Client: The target is the NusG antitermination factor from Flavobacteriaceae: MNWYVLYVKPQSEKKVASALEKLGVKVFCPTLEEVRVWSDRKKKIQVPLFKSYVFVCLPNTERQQVFAVPGVVRYLFWLGKPAVVRDEEIAAIQDWLSDEAVADVQVRTYTPGTEVKIAAGHFKGQKGIVQEVGRKRLKMVIKSLGVIVEARLKDLVK

The starting minibinder is: MTREERIDLYMELVDENEDILMEFFARSDEATDRLYDGEISDEEYERLEAEVDREFDEWMERIREKVASQ

Structure prediction before any mutation:
Amino acid sequence: MNWYVLYVKPQSEKKVASALEKLGVKVFCPTLEEVRVWSDRKKKIQVPLFKSYVFVCLPNTERQQVFAVPGVVRYLFWLGKPAVVRDEEIAAIQDWLSDEAVADVQVRTYTPGTEVKIAAGHFKGQKGIVQEVGRKRLKMVIKSLGVIVEARLKDLVK
Amino acid sequence: MTREERIDLYMELVDENEDILMEFFARSDEATDRLYDGEISDEEYERLEAEVDREFDEWMERIREKVASQ
């Protein structure tokens, strides 16, 4: 069982995730609440944290079943092999999104080959969770996706 | 062809046309960037994404037709 990454049709992430779950596939498609303005009113919507990606947990021998779902395009590849996201990377994102002390979770890309620094001292590589006195930032580098997941710790005592 | 053989051919055809696929993602990314930069409204953003969605479906249908013709 590995976490693989699917490229999906733009703006279809939630639909594809739902359809895959109905097939019995374990899926991860986290969303954030976003406020959109429509004409003269505000509207709250749920948008995918990872644009155009849906994560699936499958045995290697069962990777083809996802193609029964409309909107699945292909697997993401990293260094010539299907990209794999670690269980602890998935769990960390879930923990951040469910933690009331954590806000402003966002994903950004980074230039391949650029040194990516995680603020001093806690973890480097696969988790990269850092909390420092006077700094309230969490960062995690997911090399197989070429992204950094960032978040902020709230001042709950204020 | 078996279901597995059709899927393998489909993946091969998508791989052969990766540039086209990546252009769809780039158009969607650009629309998102313009929305966040305040260059376009939510309504214009939704229209641009609907265009990508329609053109993407048409492209995928041509791939599936090519698979079916084998």

Where do they meet?

Consultant: Two binder helices lie across the target's strand residues Y7, V73 and R74, loop residues K9, P10, Q11 and K51, and helical Q64 and F67. All structures and outcomes here are computed, not measured, with each effect judged by comparing predicted interfaces.

Client: The first step combines R3I, E4Q and Y10N. Is it predicted to improve on the start?

Consultant: No, it is a step backward, with no reliable placement on the target. The binder's R3 and E4 only graze the surface, whereas its Y10 rests on target F67 and hydrogen-bonds to the backbone of V72 and V73. Losing that ring may matter, but the three substitutions cannot be separated.

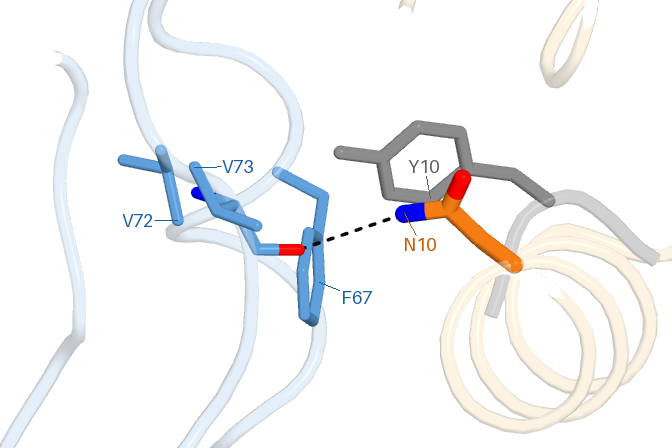
Y10N beside target F67, V72 and V73, with the old side chain gray, the new one orange and target residues blue. These views use one predicted model apiece and draw its polar contacts as dashes; only those that persist from model to model count as bonds in the text.

Client: Is the target expected to be bound less tightly after F25N?

Consultant: Yes, less tightly, and the pose becomes uncertain. F25, in the first helix, nestles against target Y7, V8, P10 and S52. A short, polar asparagine probably covers too little of this largely nonpolar patch.

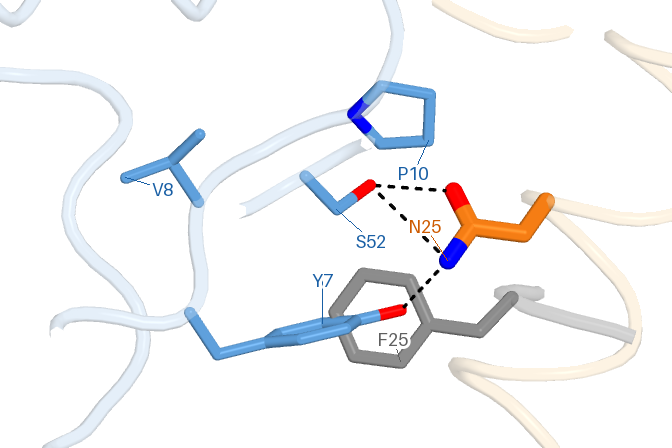
F25N with target Y7, V8, P10 and S52.

Client: Do E4Q, D29G and E46K make a weaker or stronger predicted partner?

Consultant: Weaker, it appears, with no dependable pose. E4 and E46 are peripheral, but D29 forms a salt bridge with target K51. Glycine removes that charge and may loosen the helix, though any of the three could contribute.

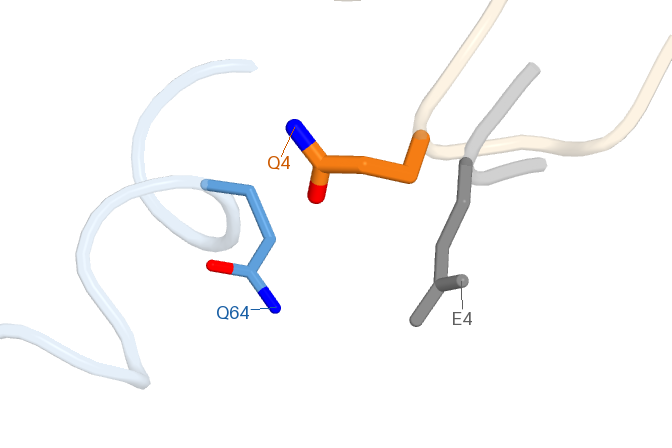
E4Q near target Q64.

Client: Does M60V enhance the predicted affinity?

Consultant: No, it diminishes it, and the binder has no clear placement. M60, in the second helix, only brushes target V72, so contacts explain little. Branched valine might suit the helix or its packing less well.

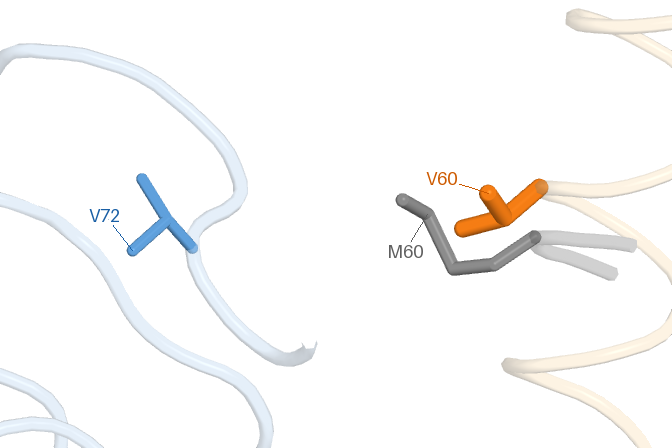
M60V near target V72.

Client: Is S28Q predicted to be an improvement?

Consultant: No, a setback, leaving the pose unresolved. The binder's small S28 sits against target P10, where glutamine may simply lack room.

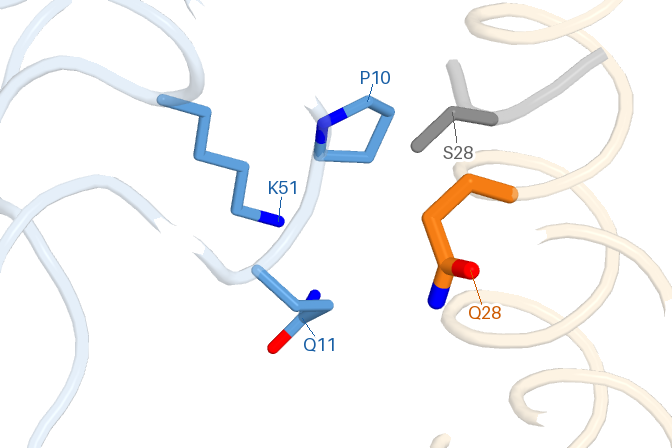
S28Q with target P10, Q11 and K51.

Client: Does L21F loosen the modelled binding?

Consultant: No, it is about equally tight. L21 touches target V73 and R74, while phenylalanine touches Y7 and R74, seemingly an even trade of nonpolar contact. The start remains the working design.

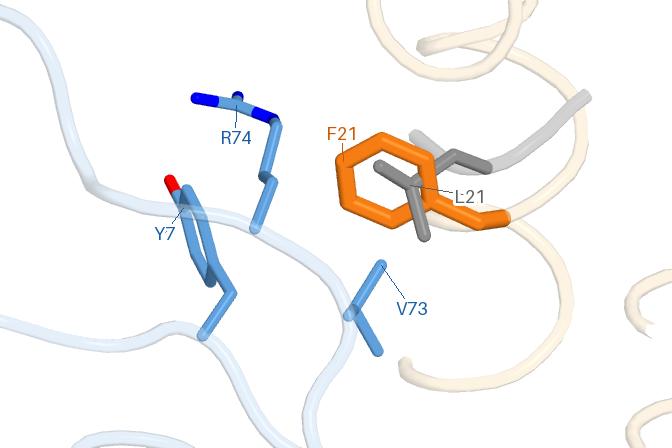
L21F among target Y7, V73 and R74.

Client: Is the variant with R3H and F56R predicted to be weaker or stronger?

Consultant: Weaker, and it cannot be placed with confidence. R3 is marginal, but F56 leans from the second helix onto target K9, P10 and V73. Arginine would put positive charge beside that lysine, a plausible cause, though not an isolated one.

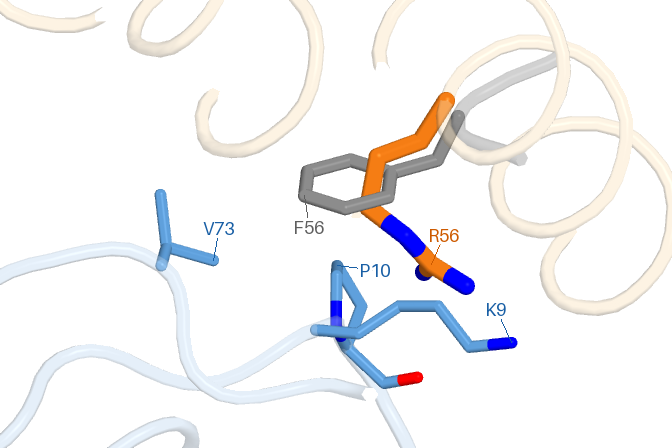
F56R, laid onto the earlier design's pose, with target K9, P10 and V73.

Client: Does L35M raise the computed affinity?

Consultant: No, it is comparable. Leucine hardly reaches target R36. Flexible methionine does settle against it, but without an evident gain, so the substitution is not kept.

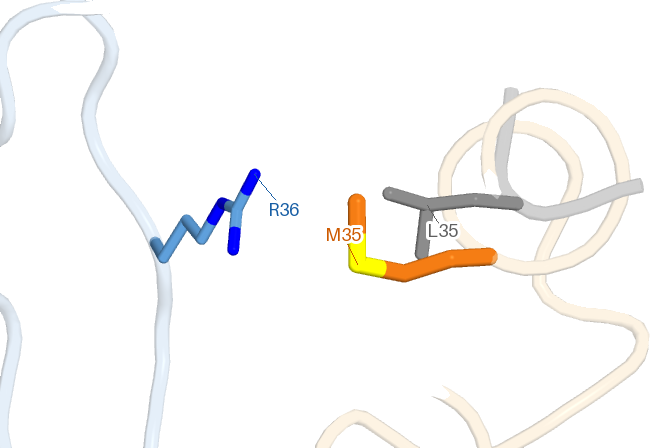
L35M beside target R36.

Client: Are D29Q and E49L together a predicted improvement?

Consultant: No, they fare worse and yield no trustworthy pose. Glutamine cannot reproduce D29's salt bridge to target K51, and leucine's side chain cannot replace E49's hydrogen bond to target Q11. Either loss could be responsible.

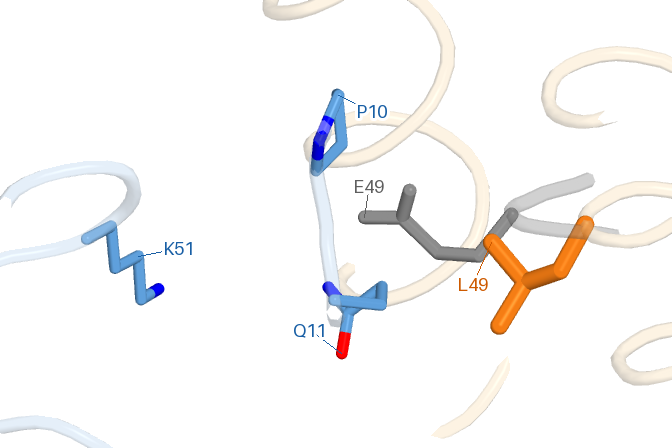
E49L with target P10, Q11 and K51.

Client: Should we expect looser binding after D57R?

Consultant: Yes, looser, with the placement in doubt. The binder's D57 pairs with target K9, so reversing its charge probably turns attraction into repulsion.

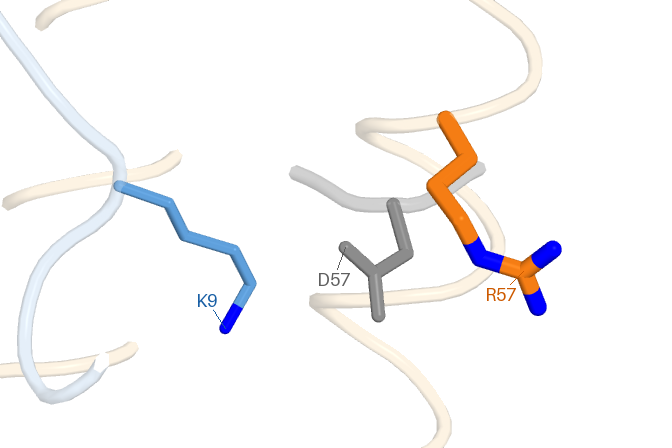
D57R beside target K9.

Client: Does L35D make a weaker or stronger partner in the prediction?

Consultant: Apparently neither. Leucine's faint touch on target R36 gives way to no lasting contact. Binder Y36 also releases target E34, and E49 stops packing against target Q11, at little apparent cost. The working design stands.

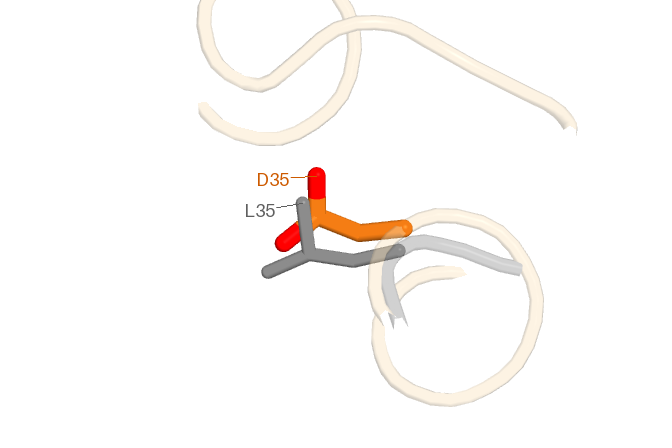
L35D, with the old binder laid onto the new pose and no target residue close enough to draw.

Client: Do E18W and D42Q enhance the expected affinity?

Consultant: No, it stays comparable. Tryptophan exchanges E18's salt bridge with target R74 for packing against Y7 and R74, while binder L21 loses R74. Position 42, formerly just skimming target R36 and V37, now meets W38. Gains and losses may cancel, and neither substitution is kept.

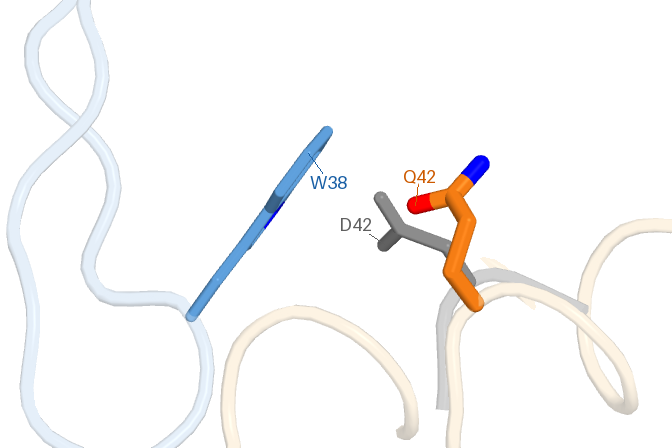
D42Q near target W38, with the old binder laid onto the new pose.

Client: Is T32D with D42Q predicted to improve on the working design?

Consultant: Yes, by a large margin, and both carry forward. T32's hydrogen bond to target K51 becomes a salt bridge with packing, while Q42 lies against target R36 and W38. Binder S28 gains a hydrogen bond to target Q11, and D53 packs against K9. This comes despite D29 losing its bridge to K51, Y36 its bond to E34, and L21 its contact with R74. Since D42Q brought no net gain alongside E18W, the new charge pair is the likelier cause, though it is never tested alone.

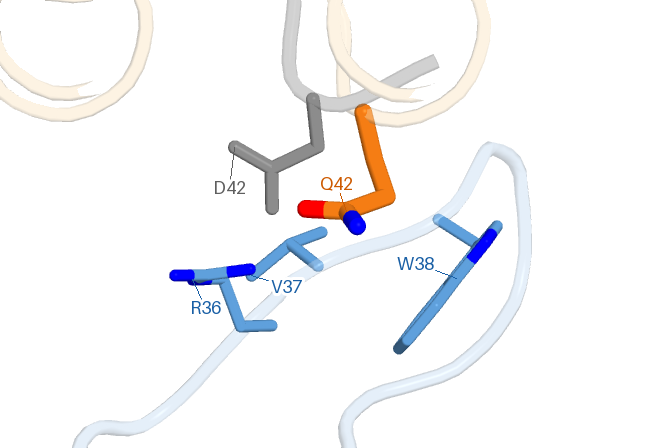
D42Q with target R36, V37 and W38.

Client: Is the target predicted to be held less tightly after M11Q?

Consultant: No, more tightly, and this becomes the working design. Methionine rests only on target F67. Glutamine keeps that contact, adds R74 and hydrogen-bonds to the backbone of Y75, while binder V52 gains contact with target P10. The amide probably helps by satisfying an exposed backbone group without giving up packing.

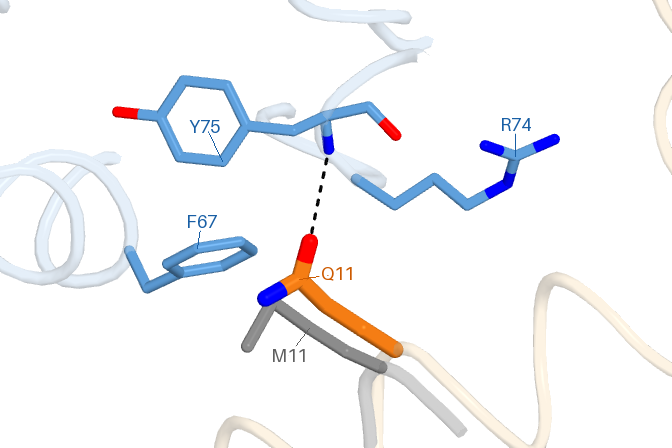
M11Q with target F67, R74 and Y75.

Client: Do F25H, D32T and L35Y give a weaker or stronger modelled partner?

Consultant: Much weaker, it appears. Histidine retains F25's neighbours and adds hydrogen bonds to target S52 and the V8 backbone, and position 35 shifts from target R36 to W38. Threonine, however, gives up D32's salt bridge to target K51 and hydrogen bond to Q11, and binder V52 leaves P10. That fits an important role for D32, although burying a more polar ring at 25 could also cost.

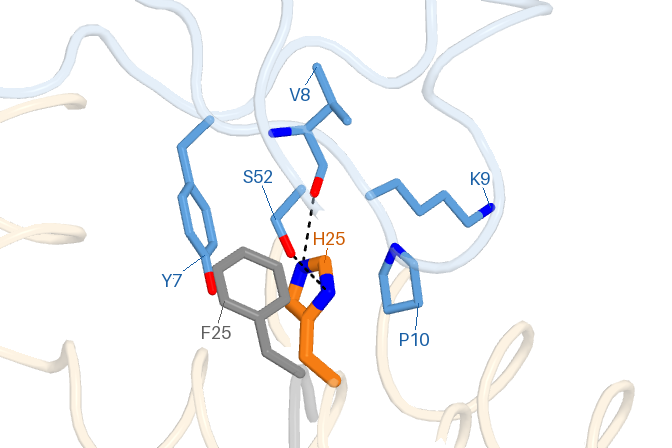
F25H with target Y7, V8, K9, P10 and S52.

Client: Do D15M, L35V and Y36K enhance the predicted affinity?

Consultant: Yes, and all three join the working design. Methionine surrenders D15's salt bridge to target R74 but packs against both R74 and F77. Valine keeps position 35 on target R36, and lysine lies against target E34, which Y36 now scarcely reaches. Binder D32 also packs against K51, and Y45 hydrogen-bonds to target Q11. Wider nonpolar cover and complementary charge could both help, but the credit cannot be divided.

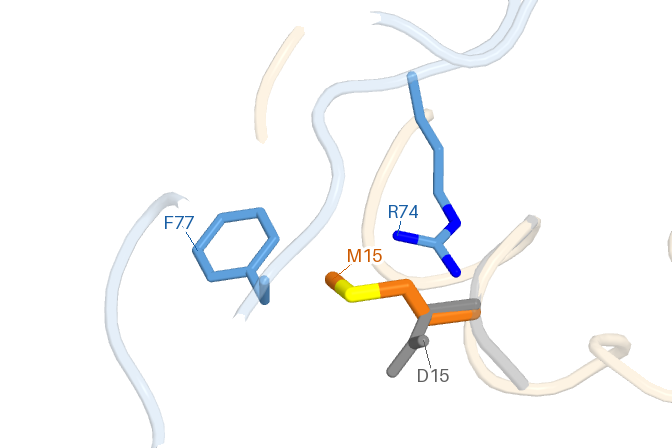
D15M beside target R74 and F77.

Client: Are Y10S and F25K expected to be an improvement?

Consultant: No, roughly equal, so they are not kept. Serine loses Y10's hold on target F67 and V73, although binder V14 picks up V73. Lysine gives up F25's contacts with target P10 and S52, but stays on Y7 and hydrogen-bonds to the K51 backbone. Its long chain may partly stand in for the ring. With binder L21 and V52 also losing contacts, the tie is not well explained, but evidently this design can do without these two rings.

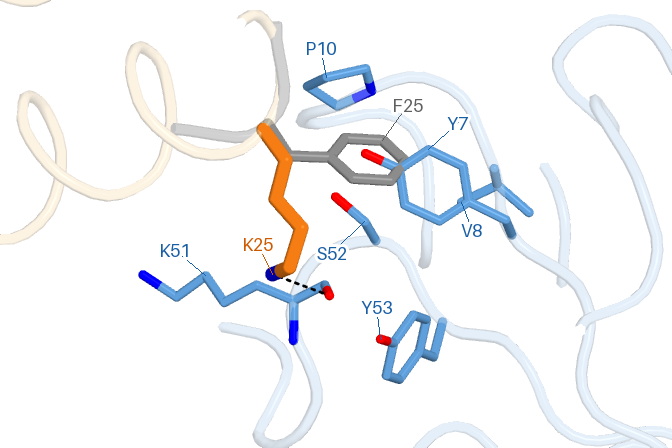
F25K with target Y7, V8, P10, K51, S52 and Y53.

Client: Do I7P, F25H and V52F loosen the predicted binding?

Consultant: Yes, they do. Proline keeps I7's contacts with target Q64 and F67, and phenylalanine keeps V52's with P10. Histidine leaves P10, hydrogen-bonding to target Y7 and S52 and touching K51. Binder R3 gains bonds to the target backbone, but E4 slips from Q64 to A68 and Y10 loses its bond to V73. Proline may distort the first helix, though the other substitutions could share the blame.

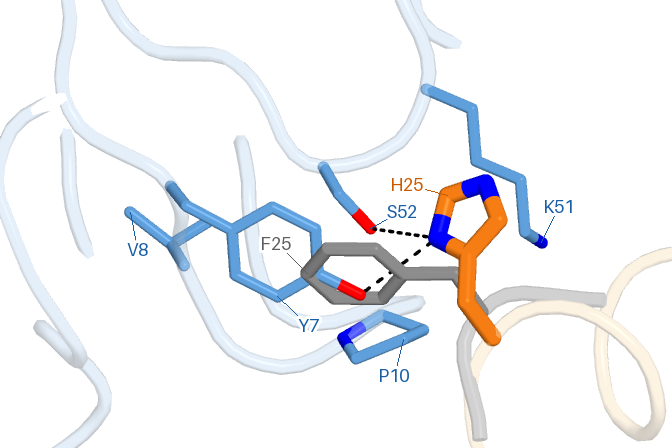
F25H with target Y7, V8, P10, K51 and S52.

Client: Which design comes out best overall?

Consultant: The one carrying M11Q, D15M, T32D, L35V, Y36K and D42Q. It has a confidently modelled interface and is predicted to bind far better than the start.

Its sequence is: MTREERIDLYQELVMENEDILMEFFARSDEADDRVKDGEISQEEYERLEAEVDREFDEWMERIREKVASQ

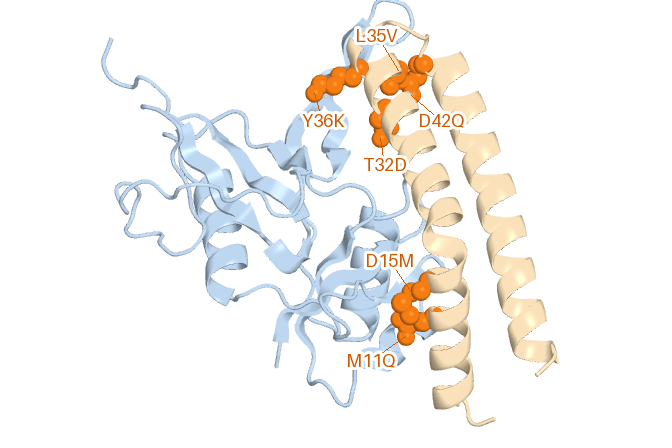
The whole final complex, with the target pale blue, the binder pale orange and side chains that differ from the start as orange spheres.

Client: What does this target want from a binder?

Consultant: The predictions favor acidic side chains facing its lysines: binder D32 at K51, and D53 and D57 at K9. Between them, they favor nonpolar cover of target Y7, P10 and V73 from binder L21, F25 and F56, with a small residue at 28 and hydrogen-bonding partners such as E49 for target Q11.

Toward target F67 and R74, the clearest preference is glutamine at binder position 11, which both packs and bonds to the backbone. Methionine at 15, glutamine at 42 and lysine at 36 belong to successful combinations, while position 35 is permissive.

The predictions argue against asparagine at 25, glutamine at 28, valine at 60 and positive charge near target K9. With less certainty, they also disfavor histidine at 25, proline at 7 and removing the acid that pairs with target K51.